# Design review: a minibinder against pyridoxamine 5'-phosphate oxidase

The target was pyridoxamine 5'-phosphate oxidase from Alphaproteobacteria.

Target sequence: MPVCKNITEFTNLQNFLDHGWSGIIRGVADAKSPARHPTLATVSETNAPEIRTVVLRKANQKNSTIQIHTDKTSKKVRDLSINSNGALHIWLPKSRLQIRLNIIAKIQTGSDVKDLWDRVPERSRISYGTVPAPGTPIETPLAYQQPSNSERFAVLKCQVIKIELLHLGLHHIRAQFSASSDWKGTWLAP

Starting binder: MLTKDQFWDAFDEAEPKNLPAFLEALKKKGYDLSEEDLGVTDENFNESLSDEDGALYQFYRRYFED

The predicted pose of the binder on its target:
Amino acid sequence: MPVCKNITEFTNLQNFLDHGWSGIIRGVADAKSPARHPTLATVSETNAPEIRTVVLRKANQKNSTIQIHTDKTSKKVRDLSINSNGALHIWLPKSRLQIRLNIIAKIQTGSDVKDLWDRVPERSRISYGTVPAPGTPIETPLAYQQPSNSERFAVLKCQVIKIELLHLGLHHIRAQFSASSDWKGTWLAP
Amino acid sequence: MLTKDQFWDAFDEAEPKNLPAFLEALKKKGYDLSEEDLGVTDENFNESLSDEDGALYQFYRRYFED
């Protein structure tokens, strides 16, 4: 064994990956977890980065997918329709863990999401129908209306293709995992 | 009484990630729960937390009253 300080919390790559996924999955169940509200990055038509907070609705480690609900007319949907590559960032302060995901997003609307729309609570449906569309300039802060509109409901089904974990414990540890390597990990310099 | 943190610690400690290991992790924390109590089986365990209506989510929301 080389002479160096032991990393007592995460010395096995698979355990580290599983720990990262446990944090993500908690965000779906626990509304107070920071993982509930990740930051989503997209690439605009002019190749500029765009970011915003989104709400994590589903996460499945077995098939490496996550799901986000949004308004079809939003900038994030326009960006992903042109370039399906995105990234998600989560910081979990209690765990001292940064989670970075690279994703390929598939946008579903209309009949494909009817069952999900039917389950959206009435009070939440106003999030999917803002007039004018999200991001449109308005004269005053409240110059908009929020009729519910099922045609505006969009589901982002995101295939996770790469995960990077950084744990800021006593010793910093960092690892990367990818679908192309069948989720085998590689330690990285922090 | 089981806390949110204990629940997620047990989930994290379960190795492999399956129902028997999760139940054992809970038992080590002093909570002798069964698959009937949680409403899940080995077959649906991993999916039971991936769907907002999944059985383990329903247990979690019911137990913690969030």
């Amino acid at each position: 064994m080389p002479v160096c300080k032991n990393i007592t919390e995460f010395t096995n790559l698979q355990n580290f990956l599983d720990h990262g996924w446990s944090g993500i999955i908690r965000g779906v169940a626990d509304a107070k977890s920071p993982a509930r509200h990740p930051t989503l990055a997209t690439v605009s038509e002019t190749n500029a980065p765009e970011i915003r907070t989104v709400v994590l609705r589903k996460a499945n480690q077995k098939n490496s997918t996550i799901q986000i609900h949004t308004d079809k007319t939003s900038k994030k949907v326009r960006d992903l329709s042109i370039n399906s590559n995105g990234a998600l960032h989560i910081w979990l302060p209690k765990s001292r863990l940064q989670i970075r995901l690279n994703i390929i997003a598939k946008i579903q609307t209309g009949s494909d999401v009817k069952d999900l729309w039917d389950r959206v609570p009435e009070r939440s449906r106003i999030s999917y129908g803002t007039v004018p569309a999200p991001g449109t300039p308005i004269e005053t802060p409240l110059a908009y209306q929020q009729p519910s509109n099922s045609e505006r409901f969009a589901v982002l089904k995101c295939q996770v293709i790469k995960i990077e974990l950084l744990h800021l414990g006593l010793h910093h540890i960092r690892a990367q995992f990818s679908a192309s390597s069948d989720w085998k990990g590689t330690w990285l310099a922090p | 009484m089981l806390t949110k943190d204990q629940f997620w610690d047990a989930f994290d400690e379960a190795e492999p990630k399956n129902l028997p290991a999760f139940l054992e992790a809970l038992k080590k924390k002093g909570y002798d729960l069964s698959e009937e109590d949680l409403g899940v089986t080995d077959e649906n365990f991993n999916e039971s937390l991936s769907d907002e209506d999944g059985a383990l989510y329903q247990f979690y929301r019911r137990y913690f009253e969030d």

Nothing was measured experimentally; all structures and outcomes were computed predictions.

## The binder's first helix and loops

Trial 1 made W8Y in the binder's first helix, where Trp8 lay against target Ile25, Arg26 and Ala29. Predicted binding was far worse than for the starting binder, which remained the working design. The variant had no reliable pose, but tyrosine's smaller, more polar ring probably covered this patch of target helix less well.

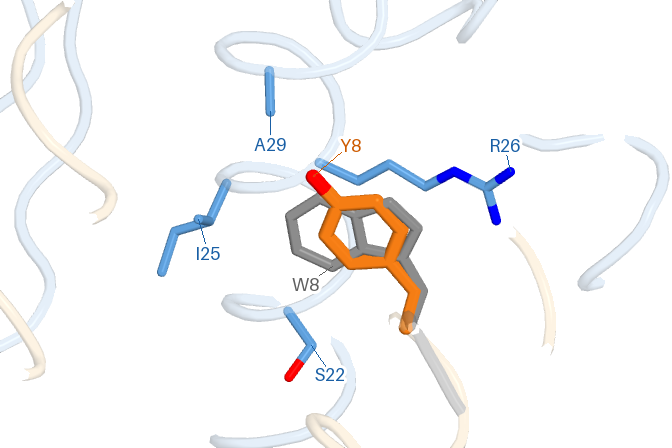
W8Y overlaid on the earlier pose, with the old side chain gray, the new one orange, and target Ser22, Ile25, Arg26 and Ala29 blue. The close-ups each come from a single predicted structure, whose polar contacts are dashed; the description keeps to bonds found in a majority of the models.

Trial 2 made K17M at a loop lysine that grazed target Ser22. With it, the binder was predicted to rank below the working design. Its placement was uncertain; losing a positive charge near target Asp18 may have been the cost.

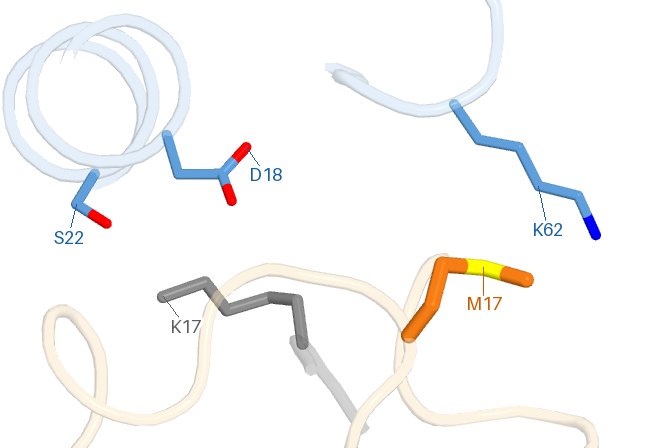
K17M overlaid on the earlier pose, with target Asp18, Ser22 and Lys62.

Trial 3 combined W8A and F11Y, changing the tryptophan over target Ile25, Arg26 and Ala29 and the phenylalanine against target Ser22 and Ile25. The predicted complex was much weaker, with no dependable pose. Removing the indole plausibly left nonpolar surface uncovered, though the added hydroxyl at position 11 could also have contributed.

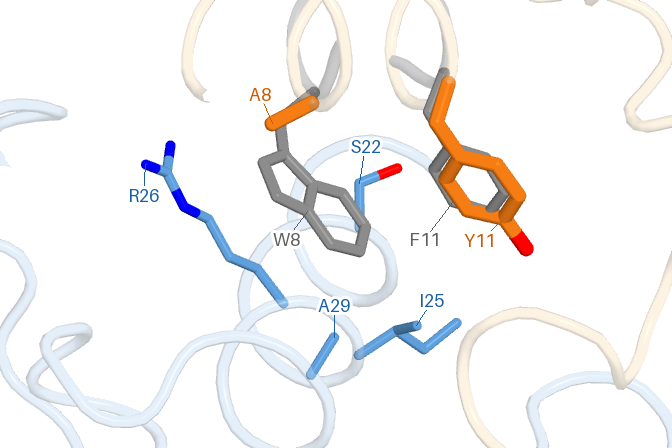
W8A and F11Y overlaid on the earlier pose, with target Ser22, Ile25, Arg26 and Ala29.

Trial 4 made N44A at a loop residue with no lasting target contact. Against the working design, the prediction was worse, and the binder could not be placed reliably. The contacts did not explain this loss.

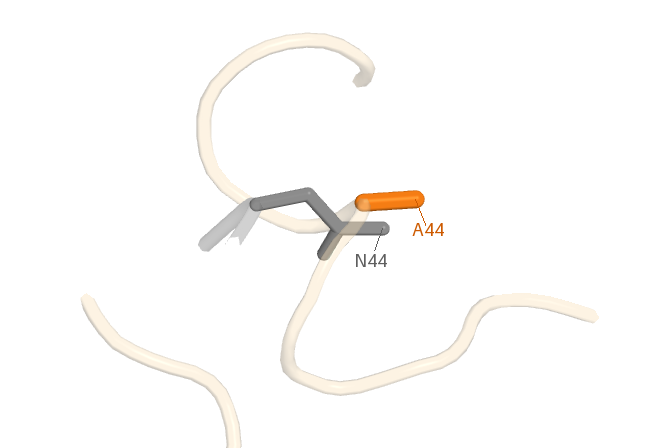
N44A, with no target residue near enough to draw.

Trial 5 made D5F in the first helix, where Asp5 formed a salt bridge with target Arg26. The variant was expected to bind less well than the working design. No clear pose emerged, and trading a charge pair for a nonpolar ring was a possible cause.

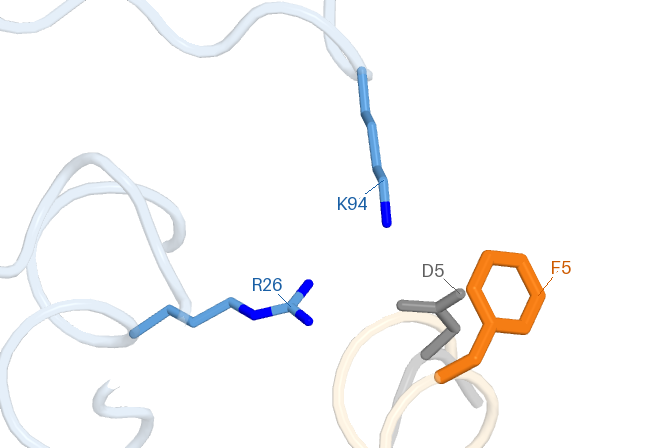
D5F, with target Arg26 and Lys94.

## The binder's acidic residues and their neighbors

Trial 6 paired E52H and D53L in the loop where Glu52 brushed target Arg57 and Asp53 formed a salt bridge with target Arg119. With both introduced, the modelled complex was weaker and its geometry uncertain. Removing two acids near target arginines probably reduced electrostatic attraction, but neither substitution was tested alone.

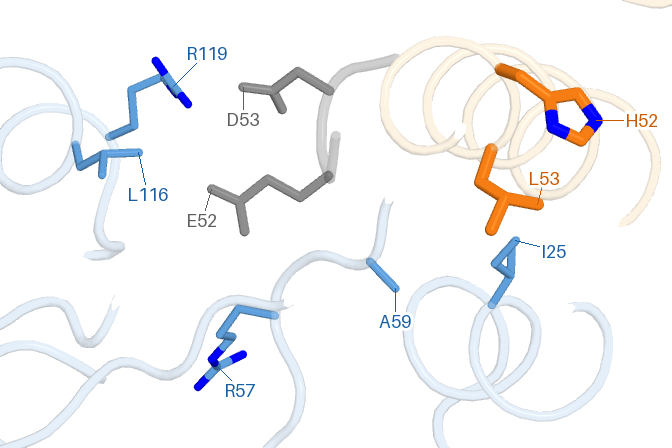
E52H and D53L overlaid on the earlier pose, with target residues including Arg57 and Arg119.

Trial 7 combined D5S, D51P and E52A. Binder Asp5 had paired with target Arg26, while Asp51 and Glu52 lightly touched target Lys58 and Arg57, respectively. The computed outcome was far worse than for the working design, without a trustworthy pose. Lost negative charge, a loop constrained by proline, or both could have been responsible.

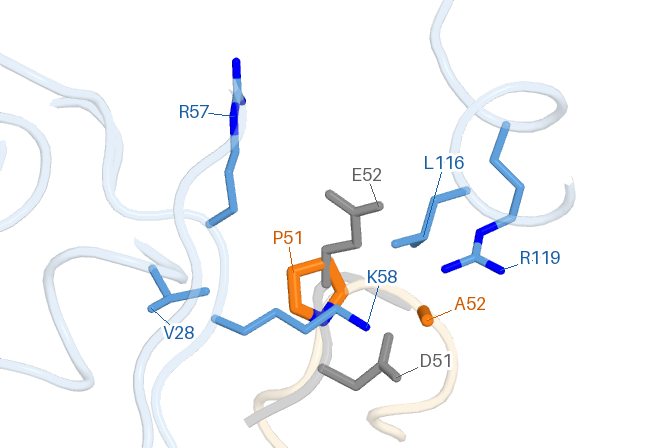
D51P and E52A overlaid on the earlier pose, with target residues including Arg57 and Lys58.

Trial 8 made W8D, S50T and D53M. Binder Trp8 had covered the patch around target Ala29, and Asp53 had paired with target Arg119. Binder Ser50 had rested on target Asn60 and shared a backbone hydrogen bond with target Ala59. The variant was predicted to rank far below the working design and had no settled pose. A charge on the largely nonpolar patch was a likely liability, although its effect could not be separated from the others.

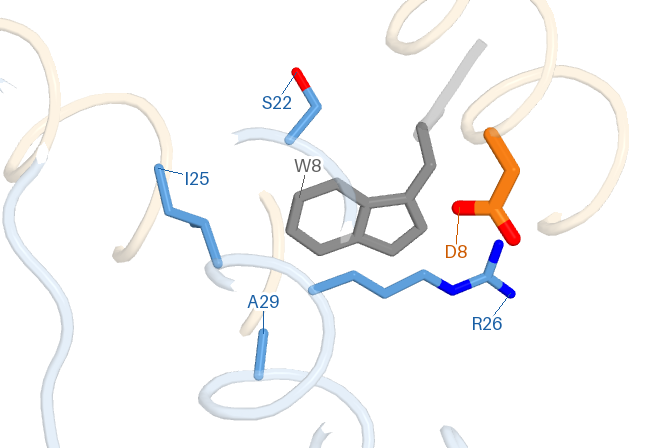
W8D overlaid on the earlier pose, with target Ser22, Ile25, Arg26 and Ala29.

Trial 9 joined D5W, at the partner of target Arg26, with D12G, at an aspartate that hydrogen-bonded to target His19 and lay against target Ser22. The predicted complex was weaker, and its arrangement was unclear. Both carboxylates were gone, and glycine may also have loosened the helix.

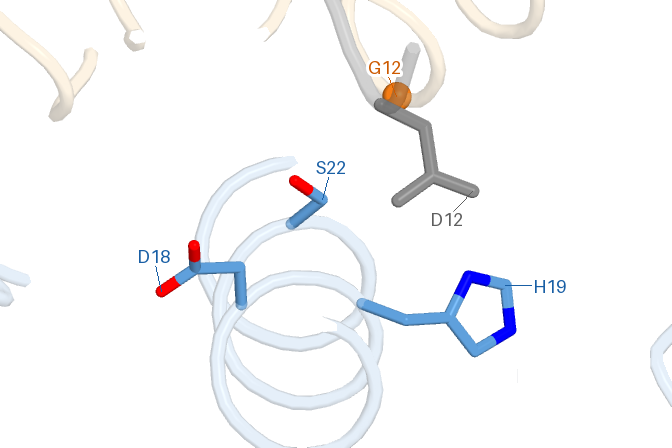
D12G, with target Asp18, His19 and Ser22.

Trial 10 made D5Y alone, again replacing the acid paired with target Arg26. Predicted binding was worse than for the working design, with no reliable placement. As with phenylalanine, an aromatic ring seemed a poor replacement for a small acid beside arginine.

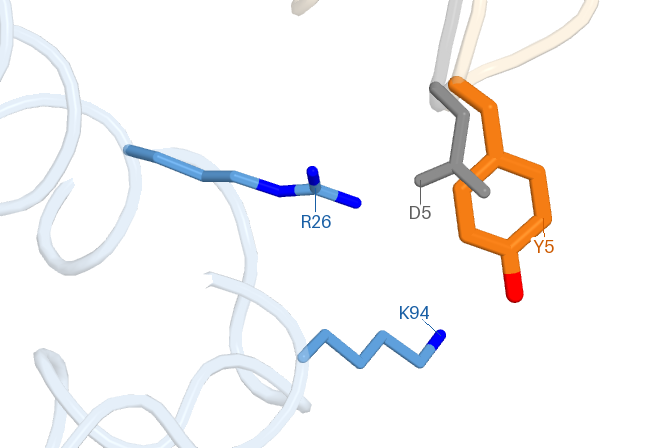
D5Y overlaid on the earlier pose, with target Arg26 and Lys94.

## The loop along the target strand and the flanking helices

Trial 11 combined L23I, at a second-helix residue without steady target contact, and S50T, at the serine bonded to the backbone of target Ala59 and resting on Asn60. The binder was predicted to rank above the working design and replaced it, carrying both substitutions forward.

Binder Thr50 kept the serine's contacts, and Ile23 still had no lasting contact. Both new side chains branch at the beta carbon, which might have steadied the loop or adjusted the binder's internal packing. Neither could be credited alone.

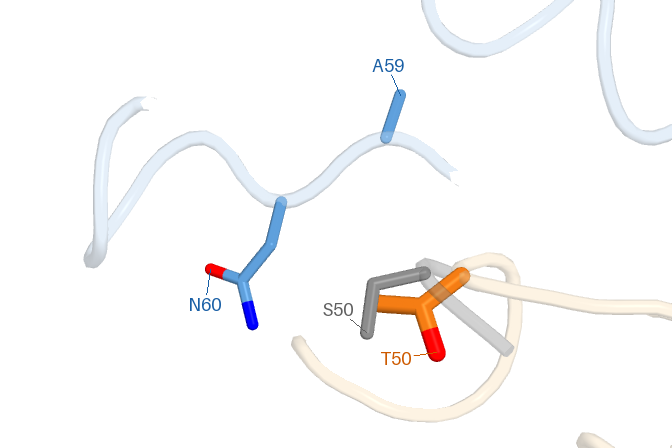
S50T, with target Ala59 and Asn60.

Trial 12 made D9L, N46D and T50Q. Binder Asp9 and Asn46 had no persistent target contacts, whereas Thr50 engaged target Ala59 and Asn60. The modelled complex was much weaker and lacked a credible pose. The longer glutamine may have fitted poorly where the backbones met, but the other substitutions also altered the binder's surface charges.

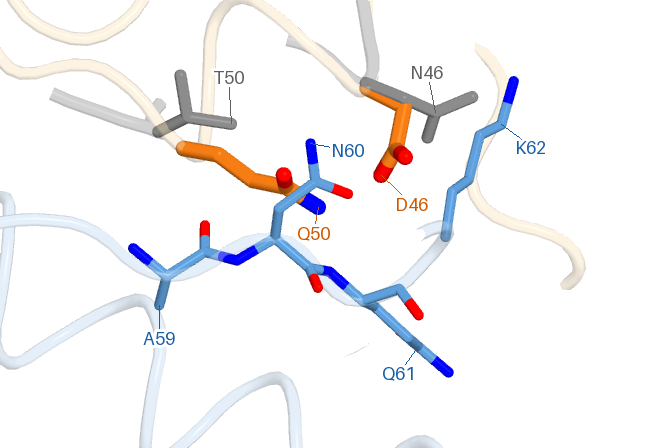
T50Q and N46D overlaid on the earlier pose, with target Ala59, Asn60, Gln61 and Lys62.

Trial 13 paired D9N, at a position with no steady contact, and E47F, at a loop glutamate hydrogen-bonded to target Asn60. The prediction was worse than for the working design. The binder took a different pose, in which Phe47 only skimmed target Asp18 and Asn9 remained unengaged. Phenylalanine could not supply the hydrogen bond, which may have encouraged the shift.

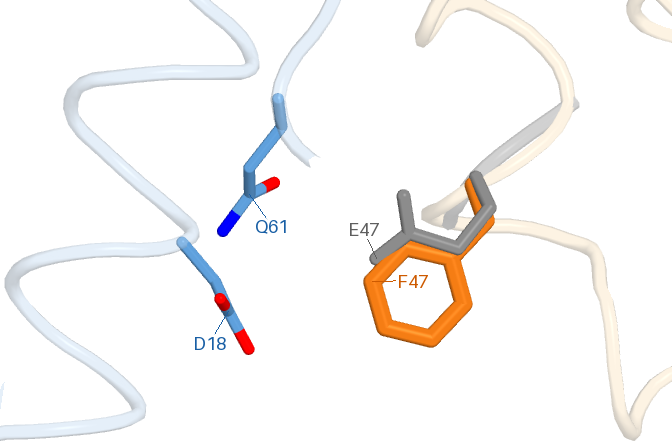
E47F with the old binder overlaid on the new pose, showing target Asp18 and Gln61.

Trial 14 made E47D, D51P and Y60T. Binder Glu47 had hydrogen-bonded to target Asn60, and Asp51 now lay against target Lys58 in a salt bridge. In the third helix, Tyr60 had covered target Ala29 and Asp30, hydrogen-bonding to the latter. The variant's predicted rank was far below the working design's, with no dependable pose. A shorter acid, a rigid proline and a missing ring could each have disturbed a separate contact.

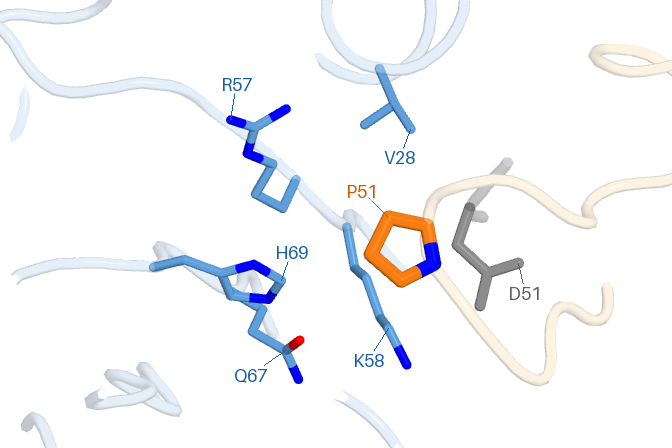
D51P overlaid on the earlier pose, with target residues including Val28, Arg57 and Lys58.

Trial 15 combined D12P and T50Y. Binder Asp12 had hydrogen-bonded to target His19 and Ser22, and Thr50 had met target Ala59 and Asn60. With both introduced, the predicted complex was much weaker and poorly defined. Proline probably distorted the first helix, and tyrosine may have crowded the target strand.

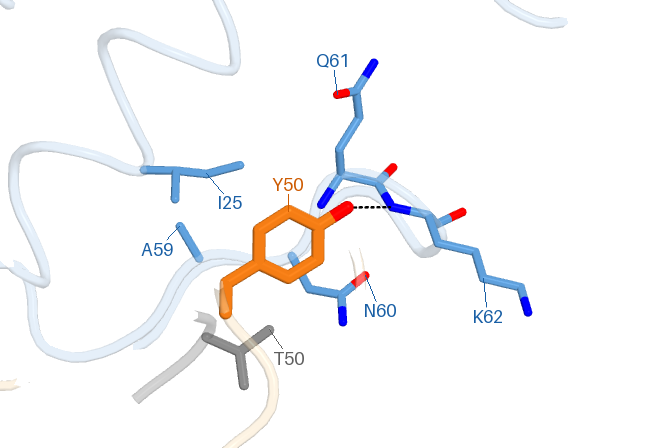
T50Y, with target Ile25, Ala59, Asn60, Gln61 and Lys62.

Trial 16 made N46S alone, at a loop asparagine with no sustained target contact. The computed outcome was far better, and this variant became the working design. Ser46 made no steady contact either, so direct contacts did not explain the gain. Serine may have favored a loop shape suited to the target.

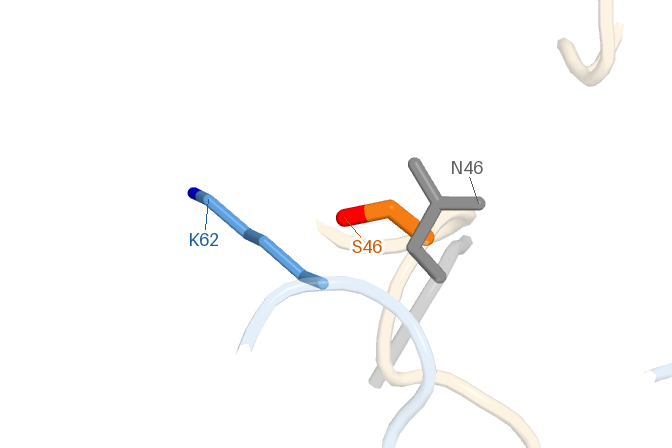
N46S, with target Lys62.

Trial 17 paired T50V and Y60E. Binder Thr50 had lain against target Ala59 and Asn60 with its backbone bond intact, and Tyr60 had contacted target Ala29 and Asp30. The binder was predicted to rank far below the working design and could not be positioned with confidence. Glutamate removed a ring and may have repelled target Asp30, while the contribution of valine remained unknown.

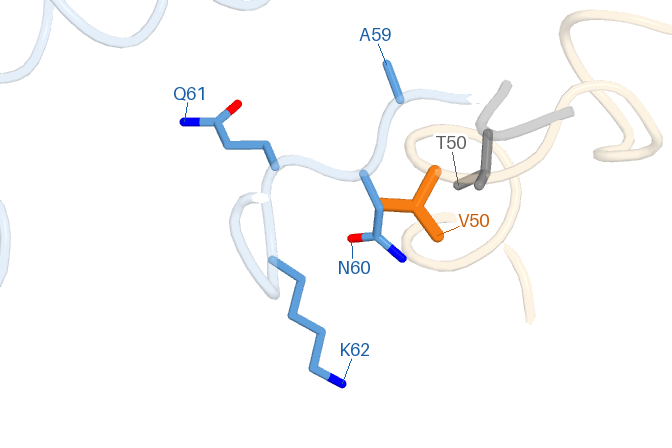
T50V overlaid on the earlier pose, with target Ala59, Asn60, Gln61 and Lys62.

Trial 18 made E15G, T50G and D51N. Binder Glu15, in a loop, had grazed target Asn15; Thr50 had engaged target Ala59 and Asn60; and Asp51 had formed a salt bridge with target Lys58. The predicted complex was tighter, and all three substitutions entered the working design.

Binder Gly15 brushed target Ser22, Gly50 kept only the backbone bond to target Ala59, and Asn51 rested on target Lys58 without the charge pair. Elsewhere, binder Trp8 exchanged contact with target Ile25 for Asp30, while binder Phe11 and Pro16 gained contacts with target Ile25 and Asp18, respectively. Salt bridges from binder Lys4 to target Asp30 and from binder Asp5 to target Arg26 disappeared. The glycines may have let the binder settle differently, but no substitution was isolated.

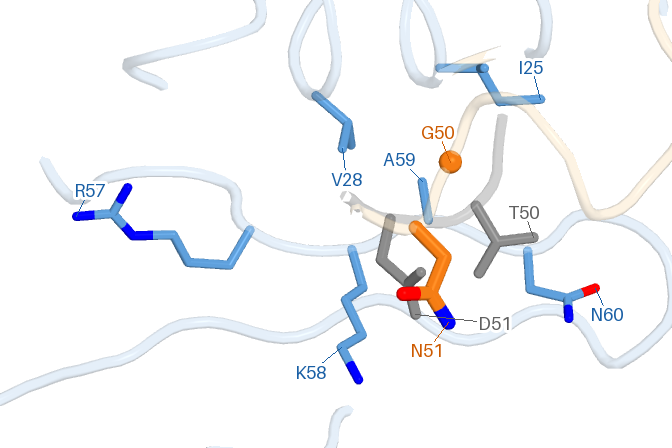
T50G and D51N, with target residues including Arg57, Lys58, Ala59 and Asn60.

## The whole interface

The best design came from trial 18 and differed from the start by E15G, L23I, N46S, S50G and D51N. It was predicted to bind far better than the starting binder, with a confidently modelled interface.

Final binder: MLTKDQFWDAFDEAGPKNLPAFIEALKKKGYDLSEEDLGVTDENFSESLGNEDGALYQFYRRYFED

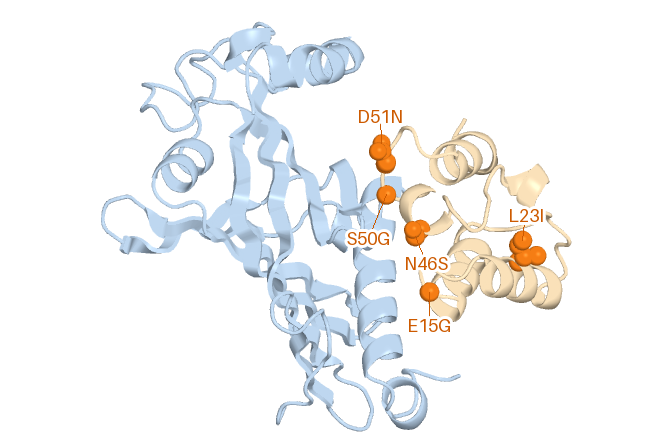
The final complex, with the target pale blue, the binder pale orange, and side chains that differ from the start as orange spheres.

The predictions favored broad nonpolar cover of the target helix from Ser22 to Ala29. Binder Trp8, Phe11, Leu49, Tyr57 and Tyr60 supplied it, with Pro16 alongside. The evidence was clearest for Trp8, where even tyrosine brought a large loss. Phe11 and Tyr60 were changed only in combinations, and Pro16, Leu49 and Tyr57 were never varied.

Around that patch, the favored design matched charges. Binder Asp12 paired with target Lys5 and hydrogen-bonded to target His19, while binder Lys17, Glu47 and Asp53 paired with target Asp18, Lys62 and Arg119, respectively. Of these, only Lys17 was tested alone. Aspartate was also preferred over aromatics at binder position 5, although its salt bridge did not survive in the best design.

At the target strand, the predictions favored a backbone hydrogen bond from binder position 50 to target Ala59, made by glycine or a small polar residue. Binder position 51 accepted aspartate or asparagine. Loop residues without steady contacts mattered too, with serine strongly favored over asparagine at 46 and asparagine favored over alanine at 44.

The changes to avoid, on these predictions, were shrinking binder Trp8 and replacing the charged rim with hydrophobic residues. Proline at binder position 12 or 51, a long or bulky side chain at 50, and threonine or glutamate at 60 also warranted caution, though each appeared only alongside other substitutions.